The starting design was a nanobody of 122 residues, laid against the helical repeats of its target, a tetratricopeptide repeat-containing protein from Gammaproteobacteria. Nobody made or tested any binder described here; every pose, contact and effect on binding is a computer prediction.

The target chain: MATSKRVLGTEHPNTLANLNNLAGLYQAQGRYGEAEPLYQSILASRERVLGAEHPDTLLSLNNLAGLYYTQDRYSEAEPLFQRALAVSKRVLGDEHPYTIASLSGLAELYRKQEL

The starting nanobody: QVQLVESGGGLVQAGGSLRLSCAASGLTGGFWLVGWFRQAPGKEREFVAAINWRGSTYYADSVKGRFTISRDNSKNTQYLQMNSLKPEDTAVYYCAAIPLFGGSDDGNGLYWGQGTQVTVSS

Co-folded model of the target and the binder:
């Protein structure tokens, strides 16, 4: 069957939001292998288009880290949570919701590794 | 769709107590951090307390020992028990939900309730 899928403008904001929603749907269904490449593509596009410190880029970092975390892929999750936390603290502040969320994610990752 | 509805605000004398509730709907999939933020007139919104999917709690220094966040899994509801209230605690209190691991179906990374007023008189 010939592919009819258009090459989406992966850097367009609406396209990235739709891909993120699709990745989230796959993850909710336990389809991690289908979600991972989407989250990776979204992160890369947002890093290039919006920059490494943009809130949407931080959301993408946490989403990919979370995907790895739920699969017990701690060595892949940890650097993403660490980066999201460090950037959120510097750019958004210690009390920003994204900072608290990244801190919580990283703390729970370390707890699971100790067990 | 994620919806957060706060209740339990009101007027109370200094030293008194209030219990805020946040009823949540639409929190599907993923792991969620839920919590409370507050905003006094002329000030920035500030963190108060949060609780994650494992029950780990986080508190701002200004409320430690006086406020307790908890949740009731059977009611999809979080609570903020506020004891030993001070006039400085006067603010609009907002419930918040933050998906940690892809819990949003609309691409948003942060959801807010409409707020509930807490007024502490001296």
């Amino acid at each position: 069957m010939a592919t009819s899928k258009r090459v989406l403008g992966t850097e367009h904001p609406n396209t990235l939001a739709n891909l993120n929603n699709l990745a989230g749907l796959y993850q909710a269904q336990g389809r991690y292998g289908e979600a991972e490449p989407l989250y990776q593509s979204i992160l890369a596009s947002r890093e290039r288009v919006l920059g490494a410190e943009h809130p949407d880029t931080l959301l993408s970092l946490n989403n990919l880290a979370g995907l790895y975390y739920t699969q017990d892929r701690y060595s892949e999750a940890e650097p993403l949570f660490q980066r999201a936390l460090a950037v959120s603290k510097r750019v958004l502040g210690d009390e920003h919701p994204y900072t608290i969320a990244s801190l919580s994610g990283l703390a729970e990752l370390y707890r699971k590794q100790e067990l | 769709q994620v919806q957060l509805v706060e209740s339990g605000g009101g007027l109370v004398q200094a030293g008194g107590s209030l219990r805020l509730s946040c009823a949540a709907s639409g929190l599907t999939g993923g792991f969620w951090l839920v919590g409370w933020f507050r905003q006094a007139p002329g000030k920035e919104r500030e963190f108060v307390a949060a609780i994650n999917w494992r029950g780990s709690t986080y508190y701002a220094d200004s409320v430690k020992g006086r406020f307790t966040i908890s949740r009731d899994n059977s009611k999809n509801t979080q609570y903020l028990q506020m004891n030993s209230l001070k006039p400085e605690d006067t603010a609009v209190y907002y419930c918040a939900a933050i998906p940690l691991f892809g819990g949003s179906d609309d691409g948003n990374g942060l959801y807010w309730g409409q707020g509930t007023q807490v007024t502490v008189s001296s």

Residues are numbered straight along each chain, not by an antibody scheme. In the starting pose, CDR2 sat over the target's later helices, where N52, R54 and S56 met E108 and W53 lay between Y69 and E108. CDR3 reached across the middle of the surface: I98 and L110 rested against P97, while F101 filled a spot formed by G66, Y69 and F81. From CDR1, L33 covered I100 and A101. The framework helped too, with F47 lying against E95 and I100.

The first design carried P99R. P99 sits in CDR3 and had no steady contact with the target. The replacement ranked better and became part of the incumbent. R99 made no steady contact either, so the interface doesn't explain the gain.

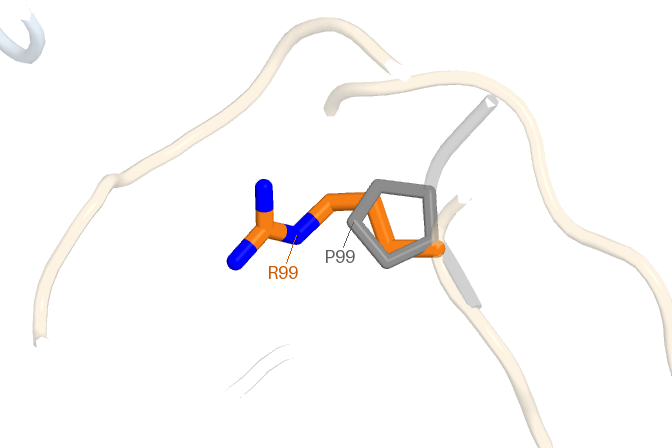
P99R, with the old side chain in gray and the new one in orange; no target residue, which would be blue, is close enough to be drawn. Throughout, dashed lines are the polar contacts of just the one model drawn; the text counts only contacts that most of the models share.

Next came G109L, further along CDR3, where the glycine only brushed the target's Y98. This design ranked worse, and G109 stayed. L109 did find new partners, lying against L59 and Y98. The added contact evidently didn't pay, perhaps because the loop had little room for the bulk.

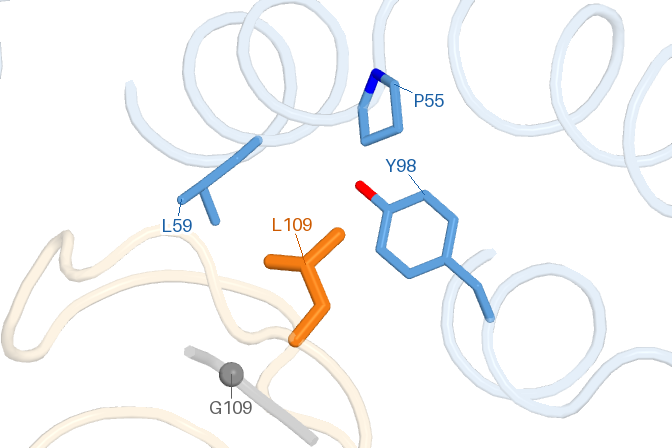
G109L beside the target's P55, L59 and Y98.

The next design paired L33R in CDR1 with S56K in CDR2. L33 had covered I100 and A101, and S56 had hydrogen-bonded to E108 and R111. The pair ranked far worse and was dropped. The modelling settled on no dependable pose, so new contacts can't be read. A likely problem is the charge R33 would bring to a greasy patch, but the two replacements weren't separated.

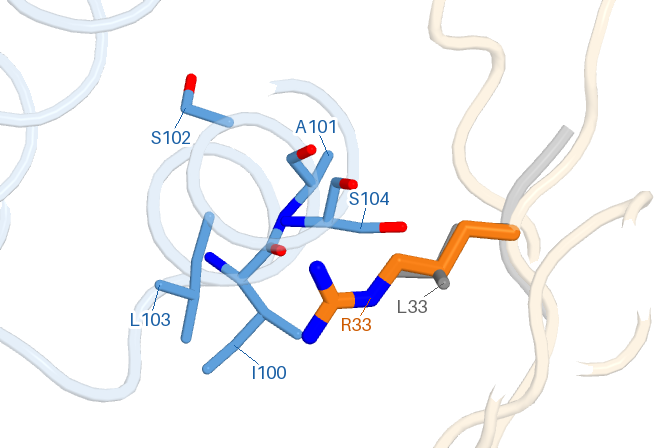
L33R laid onto the earlier design's pose, near the target's I100, A101, S102, L103 and S104.

R54Y/F101N followed. R54 had formed a salt bridge with E108, though close to the like-charged R111, and F101 had lain against G66, Y69 and F81. Together the replacements were expected to make a weaker binder, and the incumbent stood. Y54 touched E108, R111 and K112, with a hydrogen bond to K112; N101 hydrogen-bonded to T70 and to the backbone of G66. Those polar contacts probably didn't repay the lost salt bridge and aromatic packing.

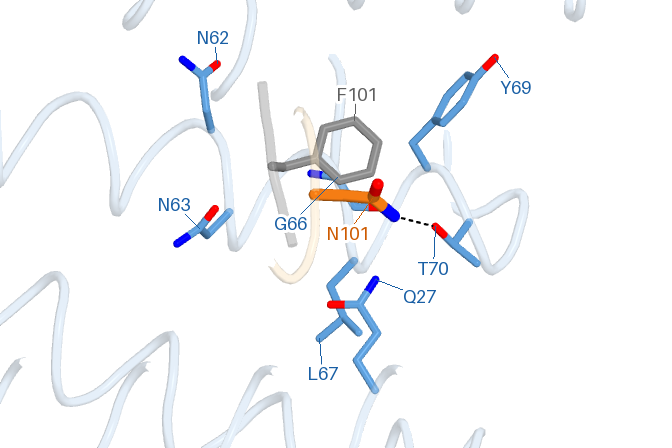
F101N among the target's Q27, N62, N63, G66, L67, Y69 and T70.

Then two CDR3 positions changed at once, L100N/S104G. L100 had rested on N62 and A101, while S104 had hydrogen-bonded to N21. This design outperformed the incumbent in silico, and both replacements were kept. N100 stayed against A101 and hydrogen-bonded to its backbone; G104 used its own backbone to bond with N20. D105 lost a salt bridge with the target's R46, yet the pair still came out ahead. The new polar contact from N100 may have helped, but the credit can't be divided.

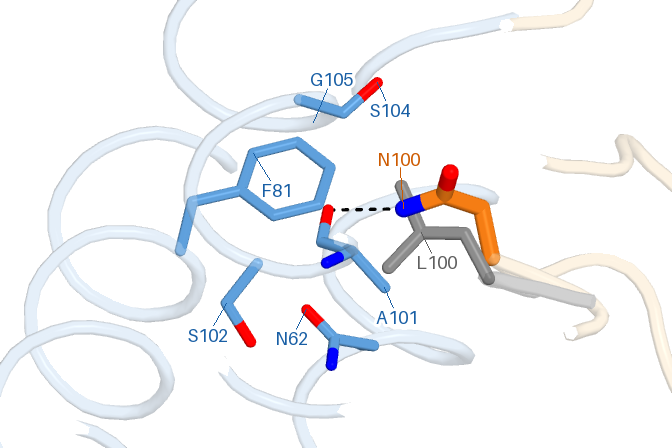
L100N near the target's N62, F81, A101, S102, S104 and G105.

F31R/R54I was the next design. F31, in CDR1, had lain against T70, and R54 still held its salt bridge with E108. The combination was predicted to be harmful and wasn't carried forward. R31 found no steady partner, and I54 kept only packing against E108. Isoleucine has no charge to offer that glutamate, which may be part of the cost.

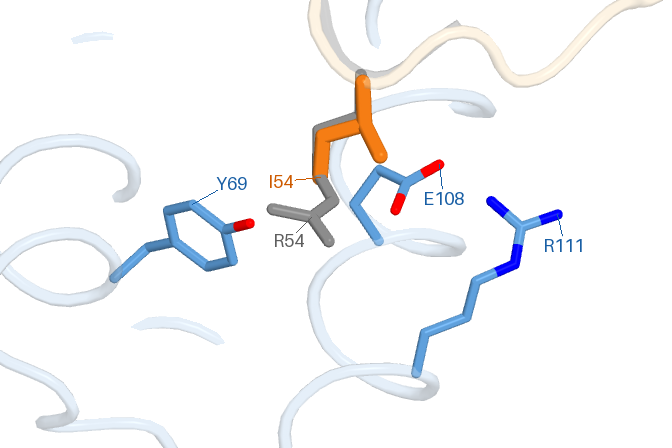
R54I beside the target's Y69, E108 and R111.

With F101G/G104N, the aromatic ring at 101 was removed altogether, and the glycine at 104, whose backbone had bonded to N20, gained a side chain. The design ranked worse, so the incumbent kept F101 and G104. G101 merely grazed Q27, N62, N63 and G66, and N104 made only light contact with N20, N21 and G24. Some backbone hydrogen bonds moved to new partners, but the loss of the large hydrophobic side chain is a plausible reason for the drop.

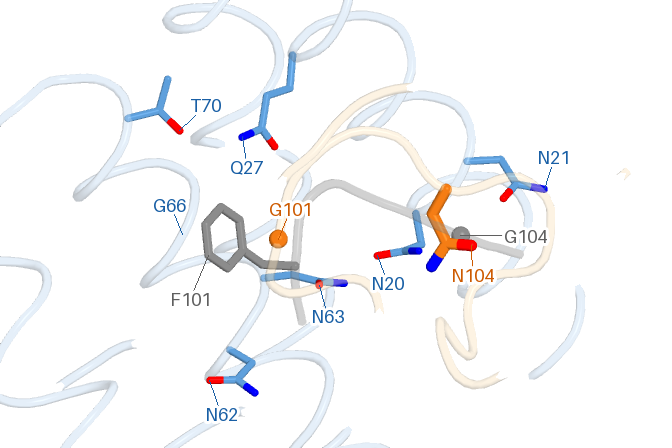
F101G and G104N among the target's N20, N21, Q27, N62, N63, G66 and T70.

G102K/D105E came next. The backbone of G102 had bonded to N63, and that of D105 to N21. This design ranked far worse, and neither replacement was kept. E105 actually gained contacts, among them a salt bridge with R46 and a hydrogen bond to N20. K102, however, lay against G24 and lost the bond to N63. The bulk of lysine in place of glycine may be to blame, though this pair alone couldn't show it.

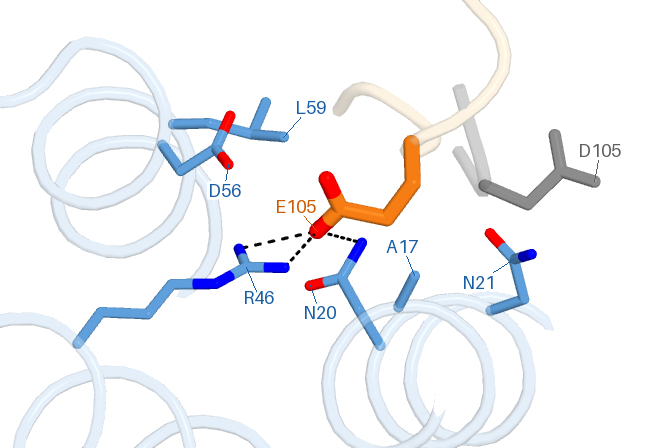
D105E near the target's A17, N20, N21, R46, D56 and L59.

In A50P/L110A, one replacement fell in CDR2, where A50 lightly touched I100, and the other in CDR3, where L110 lay against P97 and Y98. The pair was expected to be a much weaker binder and was set aside. P50 rested on I100, but A110 kept only a faint touch on Y98. Alanine is too small to cover what leucine covered, which may account for part of the loss.

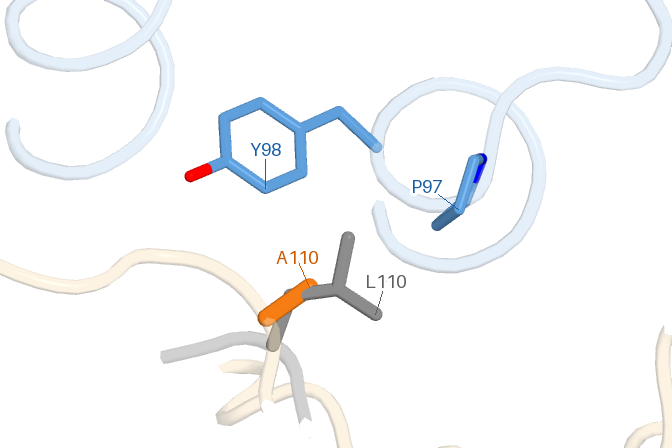
L110A beside the target's P97 and Y98.

F31V/G107S changed two residues at the margins. F31 had lain against T70, and G107 had just grazed D56 and L59. The design ranked better, and both replacements joined the incumbent. Neither V31 nor S107 made a steady contact, so the interface offers no clear reason. It does suggest that F31's contact with T70 was dispensable, at least in this combination.

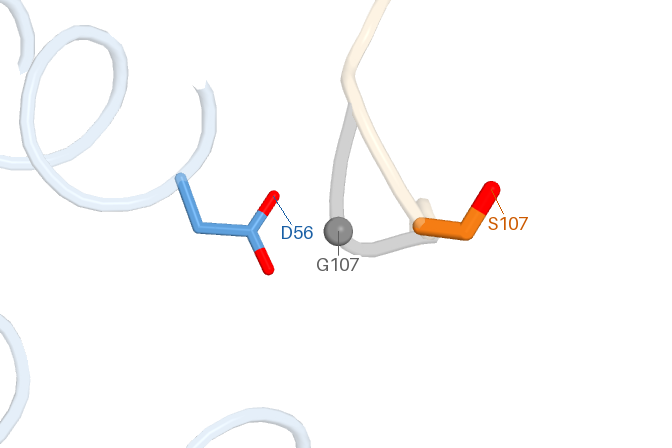
G107S near the target's D56.

W53Q tested the CDR2 tryptophan on its own. W53 had spread over Y69 and E108. The replacement ranked far worse, and W53 stayed. Q53 found no steady partner, and neighbors suffered as well: L33 lost A101, and S56 lost its hydrogen bond to R111. Glutamine lacks the broad aromatic surface that tryptophan had offered here, the likeliest reason for the fall.

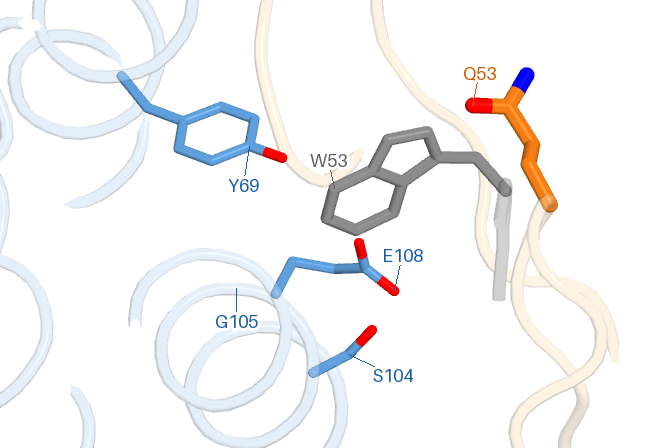
W53Q near the target's Y69, S104, G105 and E108.

N52L, one residue earlier, replaced an asparagine that had hydrogen-bonded to S104 and E108. It underperformed badly in silico, leaving the incumbent unchanged. L52 had only slight contact with the same two residues. Leucine's side chain can't form hydrogen bonds, which fits the result.

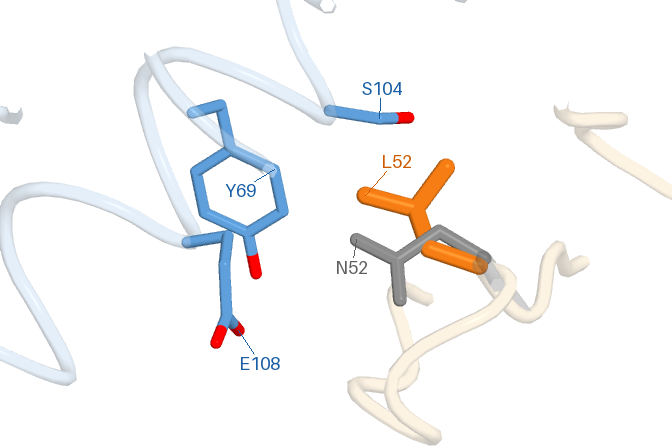
N52L beside the target's Y69, S104 and E108, with the old binder laid onto the new pose.

L33S/F101E altered two hydrophobic anchors together: L33 over I100 and A101, and F101 against G66, Y69 and F81. The design ranked far worse, and both anchors were retained. No trustworthy pose emerged, so the new contacts remain unknown. Placing a small polar residue and a charged one at hydrophobic spots probably hurt, but the shares can't be told apart.

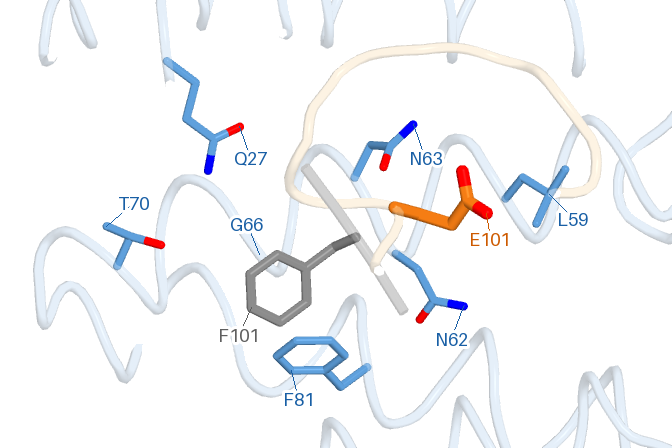
F101E laid onto the earlier design's pose, among the target's Q27, L59, N62, N63, G66, T70 and F81.

N52H returned to the asparagine that bonded with S104 and E108, this time with a ring that can also form hydrogen bonds. It was predicted to be strongly harmful, and N52 stayed. H52 touched both residues but hydrogen-bonded to neither. W53 and R54 also lost their packing against E108. The larger ring may have fitted poorly where asparagine had sat.

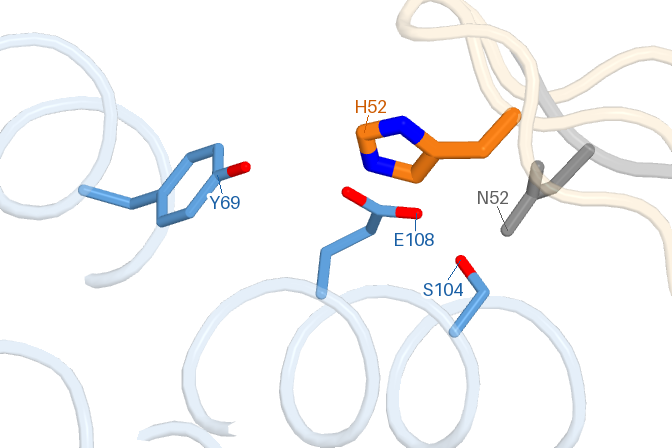
N52H beside the target's Y69, S104 and E108.

N52W/G102D put a still larger ring at 52 and an acid at 102, where the glycine's backbone had bonded to N63. The design ranked worse and went no further. The whole pose shifted. W52 touched Y69, A101, S104, G105 and E108, while D102 formed a salt bridge with R46 but sat close to the like-charged D56. More contact didn't mean a better design, and the bulk at both positions may have forced the shift.

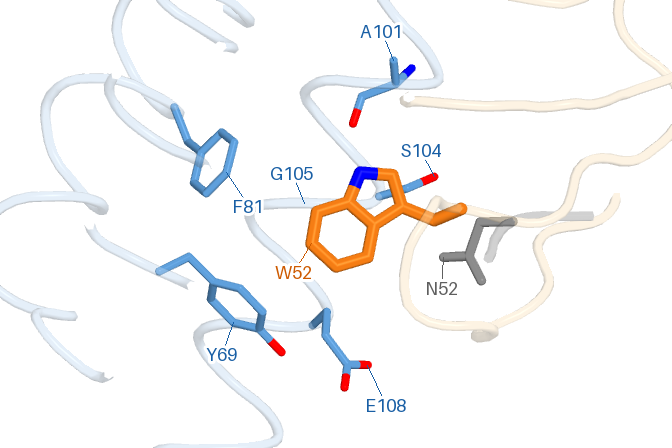
N52W among the target's Y69, F81, A101, S104, G105 and E108.

R54L/G103N followed. R54 had lain against E108, and the backbone of G103 had bonded to Y39 and N63. The pair ranked far worse, so the incumbent was unchanged. L54 still rested on E108, but N103 lay against G24 and lost both backbone bonds. That loss, along with the missing charge at 54, may explain the result.

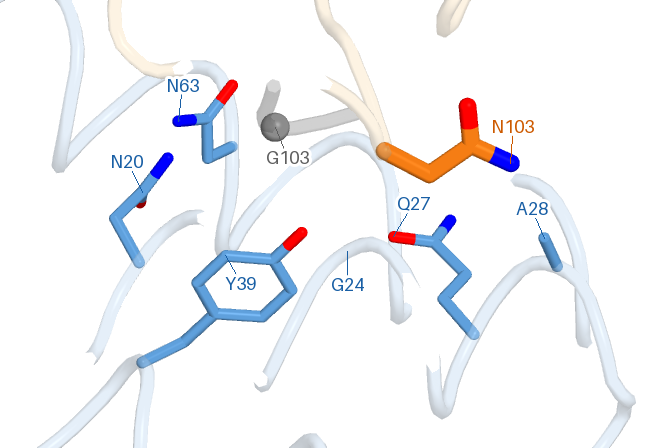
G103N near the target's N20, G24, Q27, A28, Y39 and N63.

D105E was then tried alone, at the position whose backbone bonded to N21. It was predicted to be harmless, ranking about level with the incumbent, which kept D105. E105 held the bond to N21 and added a salt bridge with R46, a hydrogen bond to N20 and contact with A17. Whatever those additions gave was presumably offset elsewhere.

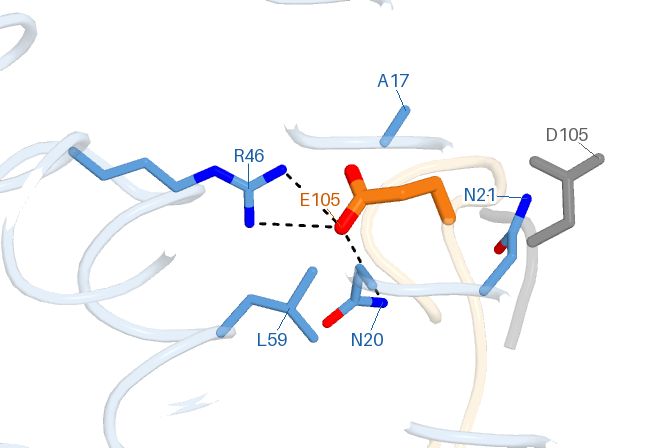
D105E near the target's A17, N20, N21, R46 and L59.

The last design was S56D, replacing the serine that hydrogen-bonded to E108 and R111. It was expected to be a far weaker binder and was rejected. No reliable pose came out of the modelling. An added negative charge near E108 would be likely to repel it, even with R111 close by.

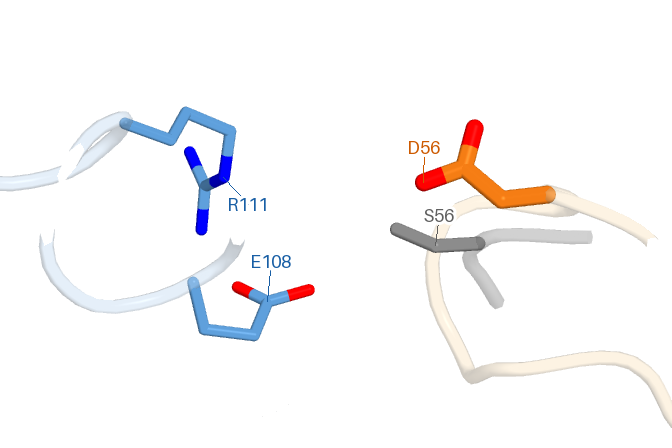
S56D beside the target's E108 and R111.

The best design overall was therefore the starting nanobody with F31V, P99R, L100N, S104G and G107S. It ranked far better than the start.

The final nanobody: QVQLVESGGGLVQAGGSLRLSCAASGLTGGVWLVGWFRQAPGKEREFVAAINWRGSTYYADSVKGRFTISRDNSKNTQYLQMNSLKPEDTAVYYCAAIRNFGGGDDSNGLYWGQGTQVTVSS

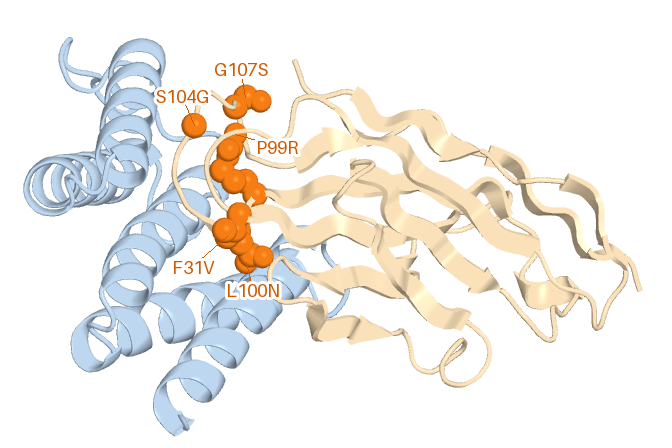
The whole final complex, with the target in pale blue, the binder in pale orange and the side chains that differ from the start as orange spheres.

What does this target seem to want? Around S104 and E108, the predictions favor asparagine at 52: leucine and histidine each fared far worse alone, and tryptophan did worse alongside G102D. They favor a broad aromatic at 53, where only glutamine was tried, and a small, uncharged hydrogen-bonder at 56. Arginine at 54 looks worth keeping for E108, although every replacement there came with a partner.

The hydrophobic positions call for L33 over I100 and A101, F101 against G66, Y69 and F81, and probably L110 against P97 and Y98. Polar, charged or shrunken substitutes fared worse at these sites, but always in pairs. At 100, asparagine served well as part of a winning pair.

In CDR3, the predictions favor leaving glycine at 102, 103 and 109. The case is direct only for 109; at 102 it is strengthened by D105E proving harmless alone. Positions 31, 99 and 107 accepted changes without needing steady contacts, though F31R did poorly beside R54I. Above all, avoid bulk in place of the loop glycines, added acid near E108, and the assumption that more contacts make a better binder.